# Editing a nanobody against the ParE toxin

A lone arginine stands among the acidic and hydrophobic side chains on one helical face of ParE, the toxin of a type II parDE toxin-antitoxin system from an unclassified Butyrivibrio. A script edited a nanobody against this face, always starting from the best design so far, the current lead. All structures and binding effects here were computed, not measured.

Target: MNVFEVKATTQAEEQIREIAYHISVTLQAPDAAAAMLDDLDEAFETISKNPERQFLVEEEPWHSEGVRKIKVKNYLVYFWIDIEHAAVQVTGVCYAKRDQKKFLSKMDLH

Starting nanobody: QVQLQESGGGLVQAGGSLRLSCAASGTFGIIRSMGWYRQAPGKERELVAGIASISRTNYADSVKGRFTISRDNAKNTVYLQMNSLKPEDTAVYYCAVRVFDFDSPPPENIYWGQGTQVTVSS

This is the structural model for those sequences.
Amino acid sequence: MNVFEVKATTQAEEQIREIAYHISVTLQAPDAAAAMLDDLDEAFETISKNPERQFLVEEEPWHSEGVRKIKVKNYLVYFWIDIEHAAVQVTGVCYAKRDQKKFLSKMDLH
Amino acid sequence: QVQLQESGGGLVQAGGSLRLSCAASGTFGIIRSMGWYRQAPGKERELVAGIASISRTNYADSVKGRFTISRDNAKNTVYLQMNSLKPEDTAVYYCAVRVFDFDSPPPENIYWGQGTQVTVSS
Repeated sequence: MNVFEVKATTQAEEQIREIAYHISVTLQAPDAAAAMLDDLDEAFETISKNPERQFLVEEEPWHSEGVRKIKVKNYLVYFWIDIEHAAVQVTGVCYAKRDQKKFLSKMDLH
Repeated sequence: QVQLQESGGGLVQAGGSLRLSCAASGTFGIIRSMGWYRQAPGKERELVAGIASISRTNYADSVKGRFTISRDNAKNTVYLQMNSLKPEDTAVYYCAVRVFDFDSPPPENIYWGQGTQVTVSS
């Protein structure tokens, strides 16, 4: 079975930390923050094993760059598959109801 | 940093019970899970039971139905109630706490207790 290493860009890591901090500290809901992190871990396991089964982003240039997305409850996780390194590069994590075109326009791929 | 204080180990006859406790203190981010691992002589450390912040639990197959993990969120304390103990449960039991640290790359860290001996005699 091909298992891809899941990596995250600095930007994606910061986005996860920001979301977790907001839920845990600003909303005073640390258990909900822990649950969100658990949901993300489950999604990372899914894309580690079956990254090609996730839908490509329709918008260019991300479609042509091979950027894919997976929905995790209220969040979207964006990633692409680095075949040469047997890795999945997570490039963005955001609230699903956010303006996705605006989010993608600022997303770092590396 | 996170400090872990374990208690409750000891010697017990087969069929007996023990309750382990582990209190987490110090400065830390988000506690993702707390749990118990064990290591018998000559064996690798193995998960016994874990509990996440929302009270999701998981158990090693060898202890299901006999051991119960629980936690007190106000005290950041995890407990392991061990019933129907068997000689094969003899091991050093380690408390572990998985933490998401806001400032650490990688943000995930596991903190370990020093261990408490559990010995189950026939």

Numbering is sequential along each chain, with no antibody scheme.

## 1. D101N, P107L, E108N

Introducing D101N, P107L and E108N increased the predicted affinity. Binder positions 101 and 107 only grazed the target's Arg17 before and after, and 108 made no lasting contact. Removing two negative charges from CDR3 may have suited the acidic surface, although the binder's Arg98 lost its salt bridge to the target's Asp41. This design became the current lead.

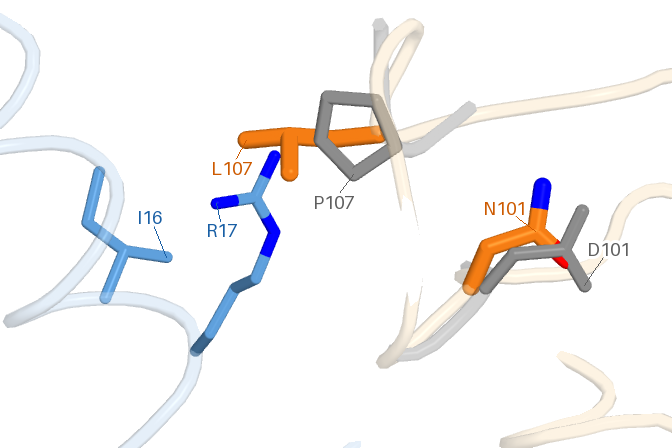
P107L and D101N near the target's Ile16 and Arg17, with old side chains gray, new ones orange and target residues blue. These views use one predicted model apiece and draw its polar contacts as dashes; some don't hold up in repeat predictions, and the text doesn't count them.

## 2. A52T, F102I, N109Y

A52T, F102I and N109Y yielded a far looser predicted binder. The binder's Phe102 had covered the target's Ala20, Tyr21 and Val25, while the smaller isoleucine reached only Tyr21. Neither Thr52 nor Tyr109 engaged the target. Lost packing may have contributed, but the edits were not separated, and all were dropped.

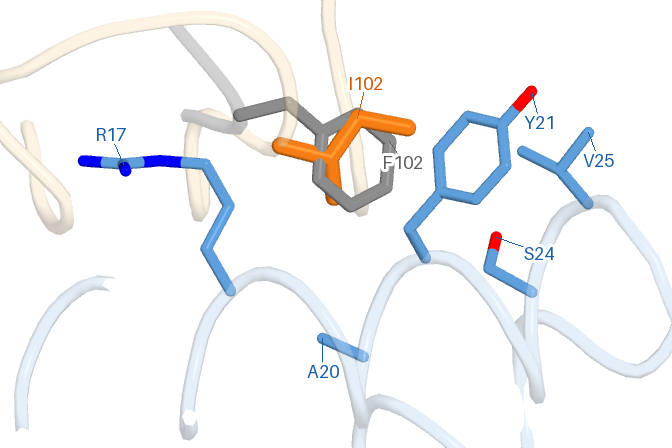
F102I with the target's Arg17, Ala20, Tyr21, Ser24 and Val25.

## 3. I30L, N101M, L107V

With I30L, N101M and L107V applied, binding was predicted to persist about unchanged. Leucine at binder position 30 kept the target's Ala33 and Ala34 and traded Ser24 for Pro30, plausibly an even exchange. Position 101 still brushed the target's Arg17, while 107 fell out of touch. The current lead stayed.

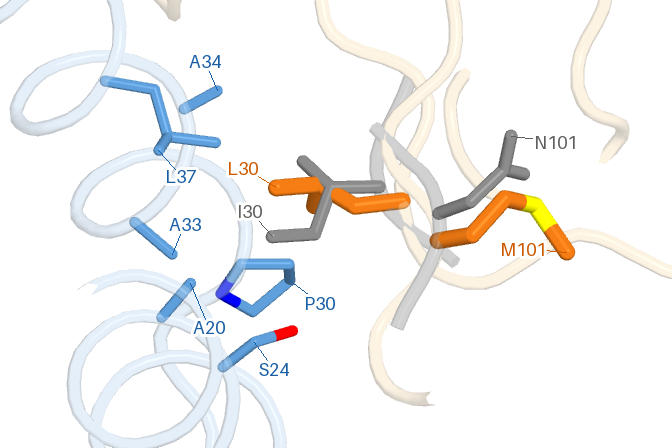
I30L and N101M with the target's Ser24, Pro30, Ala33 and Ala34.

## 4. R32H, A52T, F102I

Introducing R32H, A52T and F102I raised the computed affinity. The binder's Arg32 had formed salt bridges with the target's Asp38 and Asp41. Histidine hydrogen-bonded to both and rested against Ala34, Leu37 and Asp38. The binder's Thr52, Ser33 and Ser53 also gained contacts with that helix, perhaps because the shorter side chain let them approach.

Ile102 again reached only the target's Tyr21. Since A52T and F102I also appeared in design 2, the difference lay in adding R32H, omitting N109Y, or both. All three edits were carried forward.

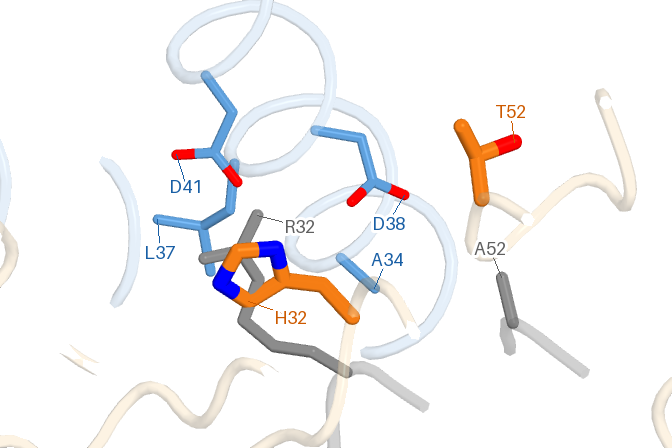
R32H and A52T with the target's Ala34, Leu37, Asp38 and Asp41.

## 5. H32F, T52I, S104D

H32F, T52I and S104D gave a much weaker predicted binder and were discarded. The complex could not be modelled reliably, so the new contacts were unknown. Phenylalanine cannot reproduce histidine's hydrogen bonds to the target's Asp38 and Asp41, and covering those acids with hydrophobic groups may have been costly.

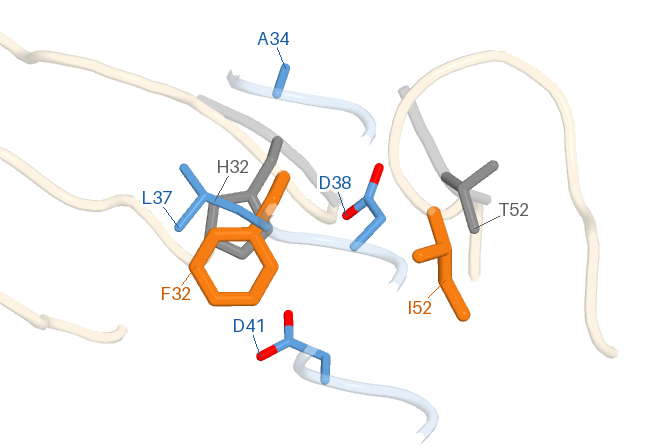
H32F and T52I laid onto the earlier pose, with the target's Ala34, Leu37, Asp38 and Asp41.

## 6. H32R, R56K, P105R

When H32R, R56K and P105R were applied, predicted binding weakened sharply. Arg32 regained its salt bridges, and Lys56 kept the bridge to the target's Glu42. The binder's Arg105 paired with the target's Glu13 but sat near its positively charged Arg17. The nanobody shifted, and its Ser33 and Pro106 lost contacts, which the added charge pairs apparently could not offset. The current lead stayed.

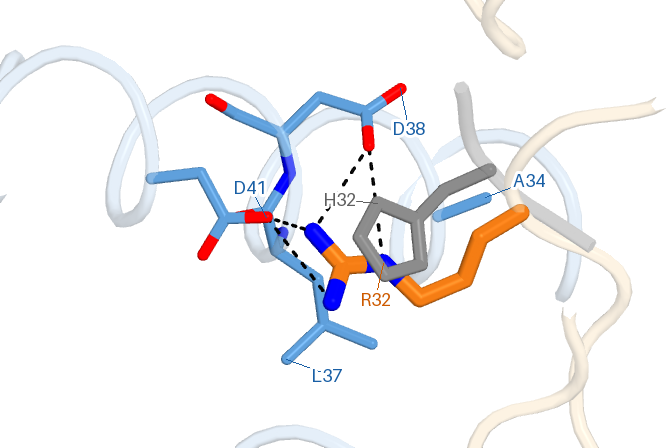
H32R with the target's Ala34, Leu37, Asp38 and Asp41.

## 7. F28T, I54T, S104D

Introducing F28T, I54T and S104D improved the modelled affinity. Binder position 28 remained out of contact and 54 remained marginal. Asp104 kept serine's backbone hydrogen bond to the target's Arg17, and the binder's Arg56 gained a salt bridge to the target's Asp39. A negative charge near Arg17 may have helped, though no single edit could be credited. This design became the current lead.

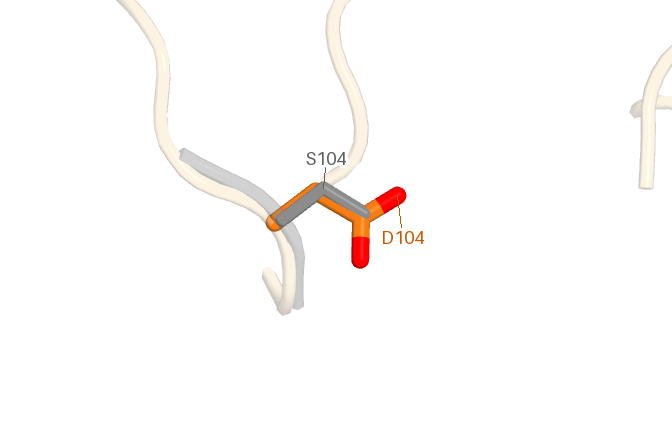
S104D, with no target residue close enough to be drawn.

## 8. H32M, S53K, F100D

H32M, S53K and F100D yielded a far looser binder in the prediction, with no dependable placement on the target. Methionine and lysine replaced side chains that had hydrogen-bonded to the target's Asp38. The binder's Phe100 had lain against the target's Arg17, Ala20 and Leu37, a largely nonpolar patch where burying aspartate would probably be expensive. None was kept.

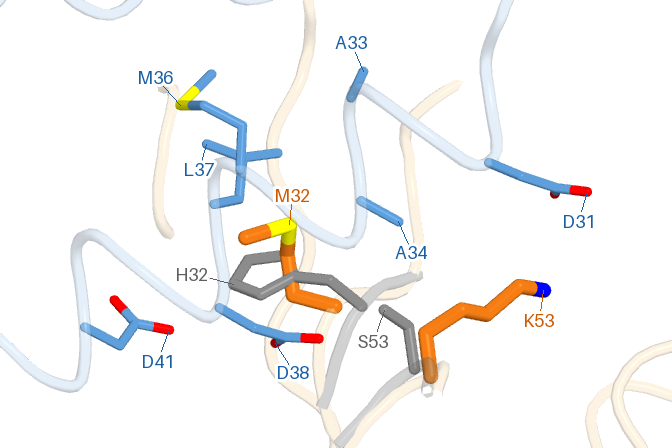
H32M and S53K laid onto the earlier pose, with the target's Asp31, Ala34, Leu37, Asp38 and Asp41.

## 9. S55G, D104G, N109Y

With S55G, D104G and N109Y, binding was expected to weaken. Binder positions 55 and 109 stayed clear of the target. Gly104 lost the backbone hydrogen bond to the target's Arg17, and the binder's Pro106 came away from the target's Glu13 and Ile16. Glycine may have made CDR3 too flexible. The current lead held.

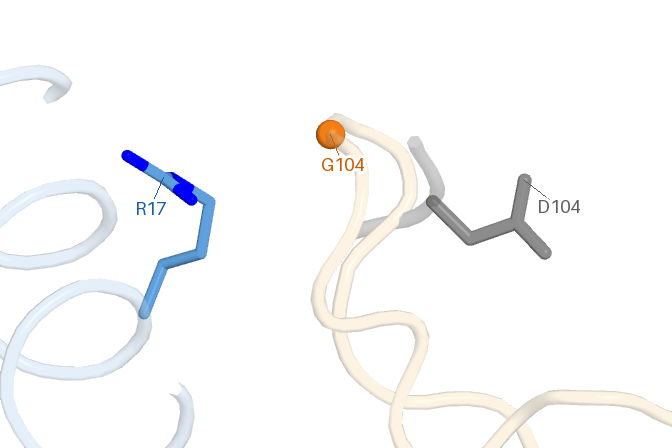
D104G with the target's Arg17, the old binder laid onto the new pose.

## 10. H32R, I102F, D104G

Introducing H32R, I102F and D104G decreased the predicted affinity. The binder's Phe102 recovered its broad packing, and Gly104 kept the backbone bond this time. As in design 6, however, arginine's return coincided with the binder's Ser33 letting go of the target's Asp38. Thr52 and Ser53 also lost packing, suggesting that the long side chain held its binder neighbours off the helix. The edits were dropped.

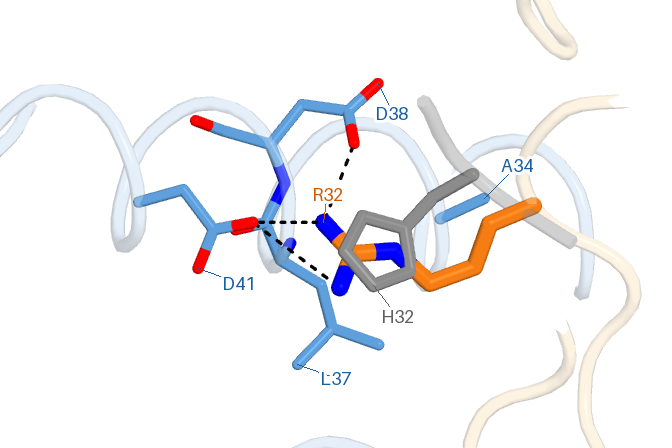
H32R beside the target's Ala34, Leu37, Asp38 and Asp41.

## 11. S33I, I102F, L107Q

S33I, I102F and L107Q produced a much looser modelled binder. In the current lead, Leu107 had by now settled against the target's Val6, Lys7, Ala8 and Phe44, and polar glutamine found no hold there. Binder positions 32, 33 and 104 also lost hydrogen bonds, to the target's Asp41, Asp38 and Arg17 respectively. Phe102 reached the target's Ala20, apparently too little compensation. Nothing was carried forward.

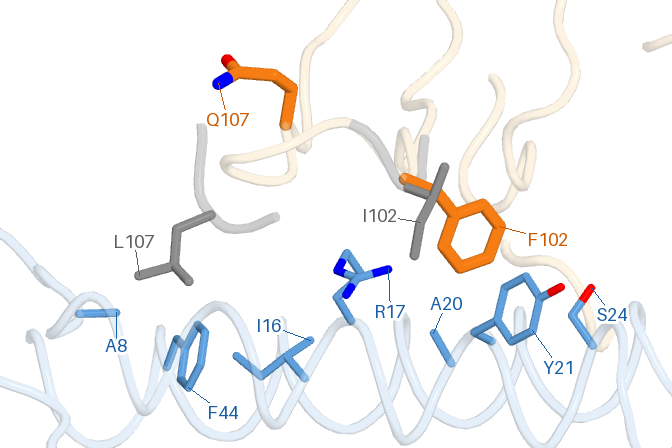
I102F and L107Q with the target's Ala8, Arg17, Ala20, Tyr21 and Phe44.

## 12. S53K, I102Y, D104T

When S53K, I102Y and D104T were applied, computed binding weakened. The binder's Lys53 traded a side-chain hydrogen bond to the target's Asp38 for a salt bridge to its Asp31, and Tyr102 added a hydrogen bond to the target's Ser24. Meanwhile the binder's Thr104 disengaged, and Pro106 and Leu107 lost packing. Those losses seemingly outweighed the gains, and the current lead stayed.

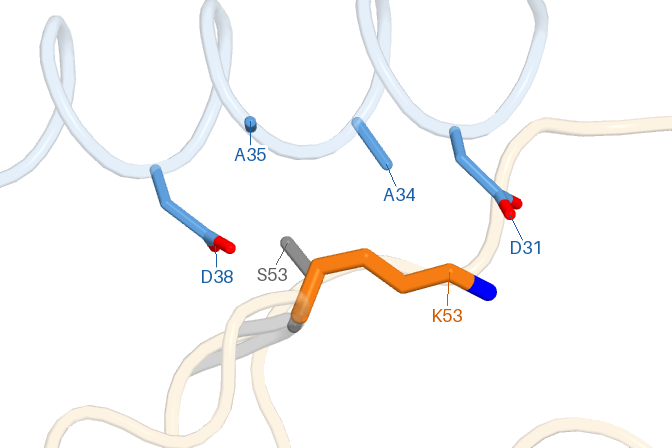
S53K with the target's Asp31, Ala34, Ala35 and Asp38.

## 13. I31T, S33P, L107I

Introducing I31T, S33P and L107I greatly reduced the predicted affinity and left the binding geometry uncertain. The binder's Ile31 had hardly met the target, but Ser33 had made a backbone hydrogen bond to the target's Asp38, and proline has no amide hydrogen to donate. Isoleucine's different branching may also have fitted poorly near the target's Phe44. The design was set aside.

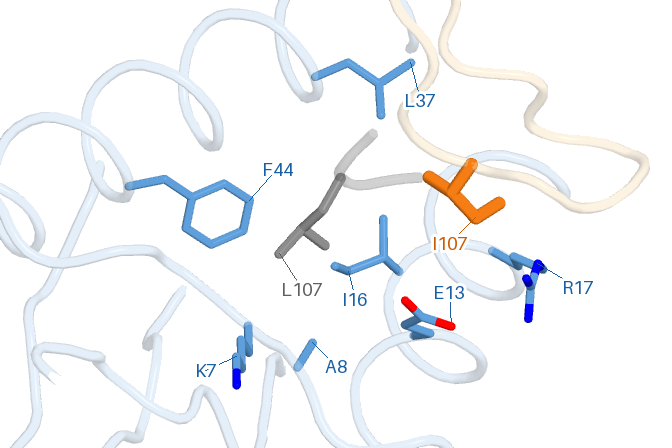
L107I laid onto the earlier pose, with the target's Lys7, Ala8, Ile16 and Phe44.

## 14. F100I, I102A, D104A

F100I, I102A and D104A yielded a far weaker predicted binder, without a trustworthy model of the complex. All three original residues had engaged the target's Arg17, and the first two together covered its Ala20, Tyr21 and Leu37. Shrinking them at once probably removed too much packing surface. The current lead held.

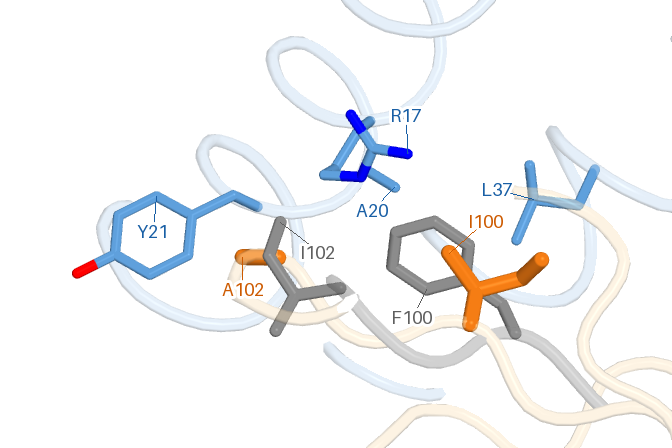
F100I and I102A with the target's Arg17, Ala20, Tyr21 and Leu37.

## 15. T52A, S55G, I102F

With T52A, S55G and I102F applied, binding was predicted to weaken. The binder's Ala52 still touched the target's Asp38, and position 55 remained free. Phe102 packed against the target's Ala20 and Tyr21, but the binder's Asp104 and Pro106 lost their contacts. A ring at 102 may have rearranged CDR3, although this design did not isolate it. None was kept.

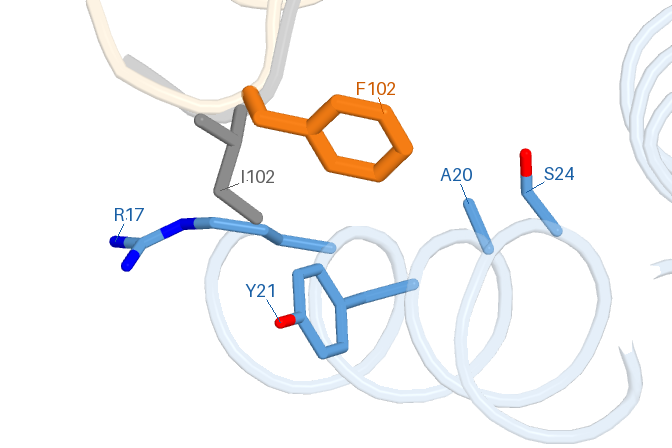
I102F with the target's Arg17, Ala20, Tyr21 and Ser24.

## 16. F100I, P105I, P106R

Introducing F100I, P105I and P106R lowered the computed affinity steeply, and no reliable arrangement emerged. The edits removed the binder's Phe100 ring and two prolines, of which Pro106 had rested on the target's Glu13 and Ile16. CDR3 plausibly lost both packing and stiffness. The current lead stayed.

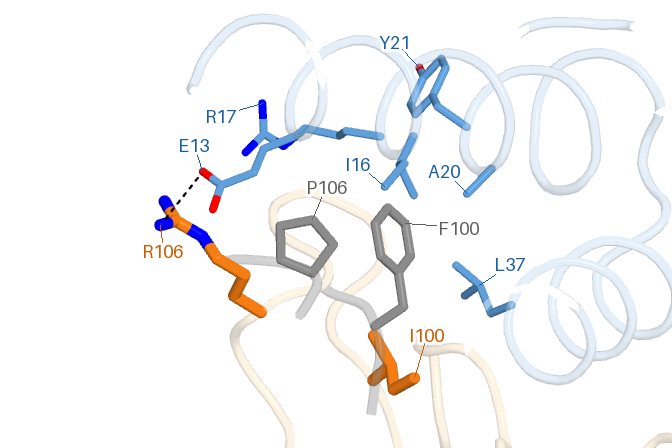
P106R and F100I with the target's Glu13, Ile16, Arg17, Ala20 and Leu37.

## 17. T52D, D104V, L107Q

T52D, D104V and L107Q gave a far looser predicted binder. The binder's Asp52 placed a negative charge against the target's Asp38, a likely repulsion, and its His32 and Ser33 lost hydrogen bonds. Val104 no longer held the target's Arg17, and Gln107 again left the patch around the target's Phe44. The edits were dropped.

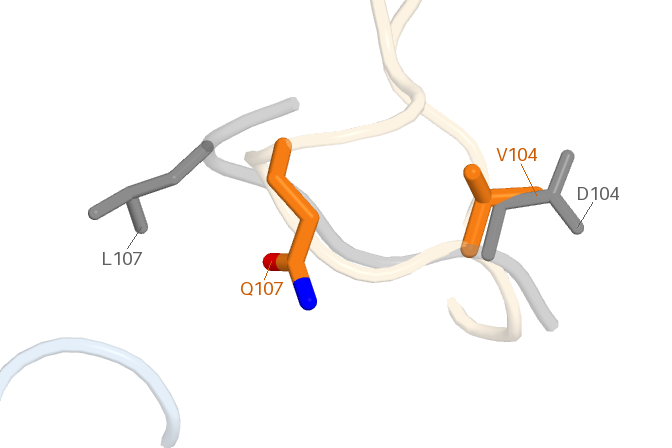
L107Q and D104V, the old binder laid onto the new pose, with no target residue close enough to be drawn.

## What this target wants from a binder

Design 7 was the overall best, predicted to bind far better than the start and with a confidently modelled interface. It carried F28T, R32H, A52T, I54T, D101N, F102I, S104D, P107L and E108N.

Final nanobody: QVQLQESGGGLVQAGGSLRLSCAASGTTGIIHSMGWYRQAPGKERELVAGITSTSRTNYADSVKGRFTISRDNAKNTVYLQMNSLKPEDTAVYYCAVRVFNIDDPPLNNIYWGQGTQVTVSS

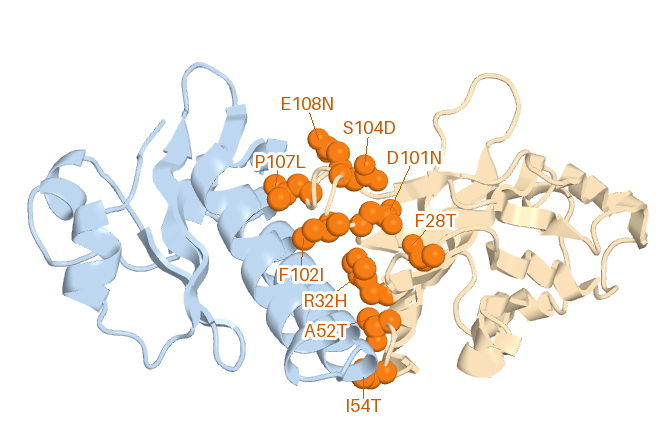
The final complex, with the target pale blue, the binder pale orange and side chains that differ from the start as orange spheres.

Because edits came in groups, preferences at single positions are inferences. Around the target's Asp38 and Asp41, the predictions favored compact polar residues on the binder: histidine at 32, a backbone free to hydrogen-bond at 33, threonine at 52 and serine at 53. The binder's Arg56 and Arg98 supplied salt bridges to the same acidic helix.

In CDR3, they favored an aromatic Phe100 against the target's Arg17, Ala20 and Leu37, an aliphatic Ile102 against its Tyr21, and Asp104 with a backbone bond to its Arg17. The binder's rigid Pro106 covered the target's Glu13 and Ile16, and hydrophobic Leu107 reached the target's strand and Phe44.

They disfavored designs with hydrophobic residues or a restored arginine at binder position 32, proline or isoleucine at 33, an acid at 52, smaller residues at 100, or glutamine at 107. A new salt bridge or a larger ring did not improve predicted binding when neighbouring hydrogen bonds and packing were lost along the way.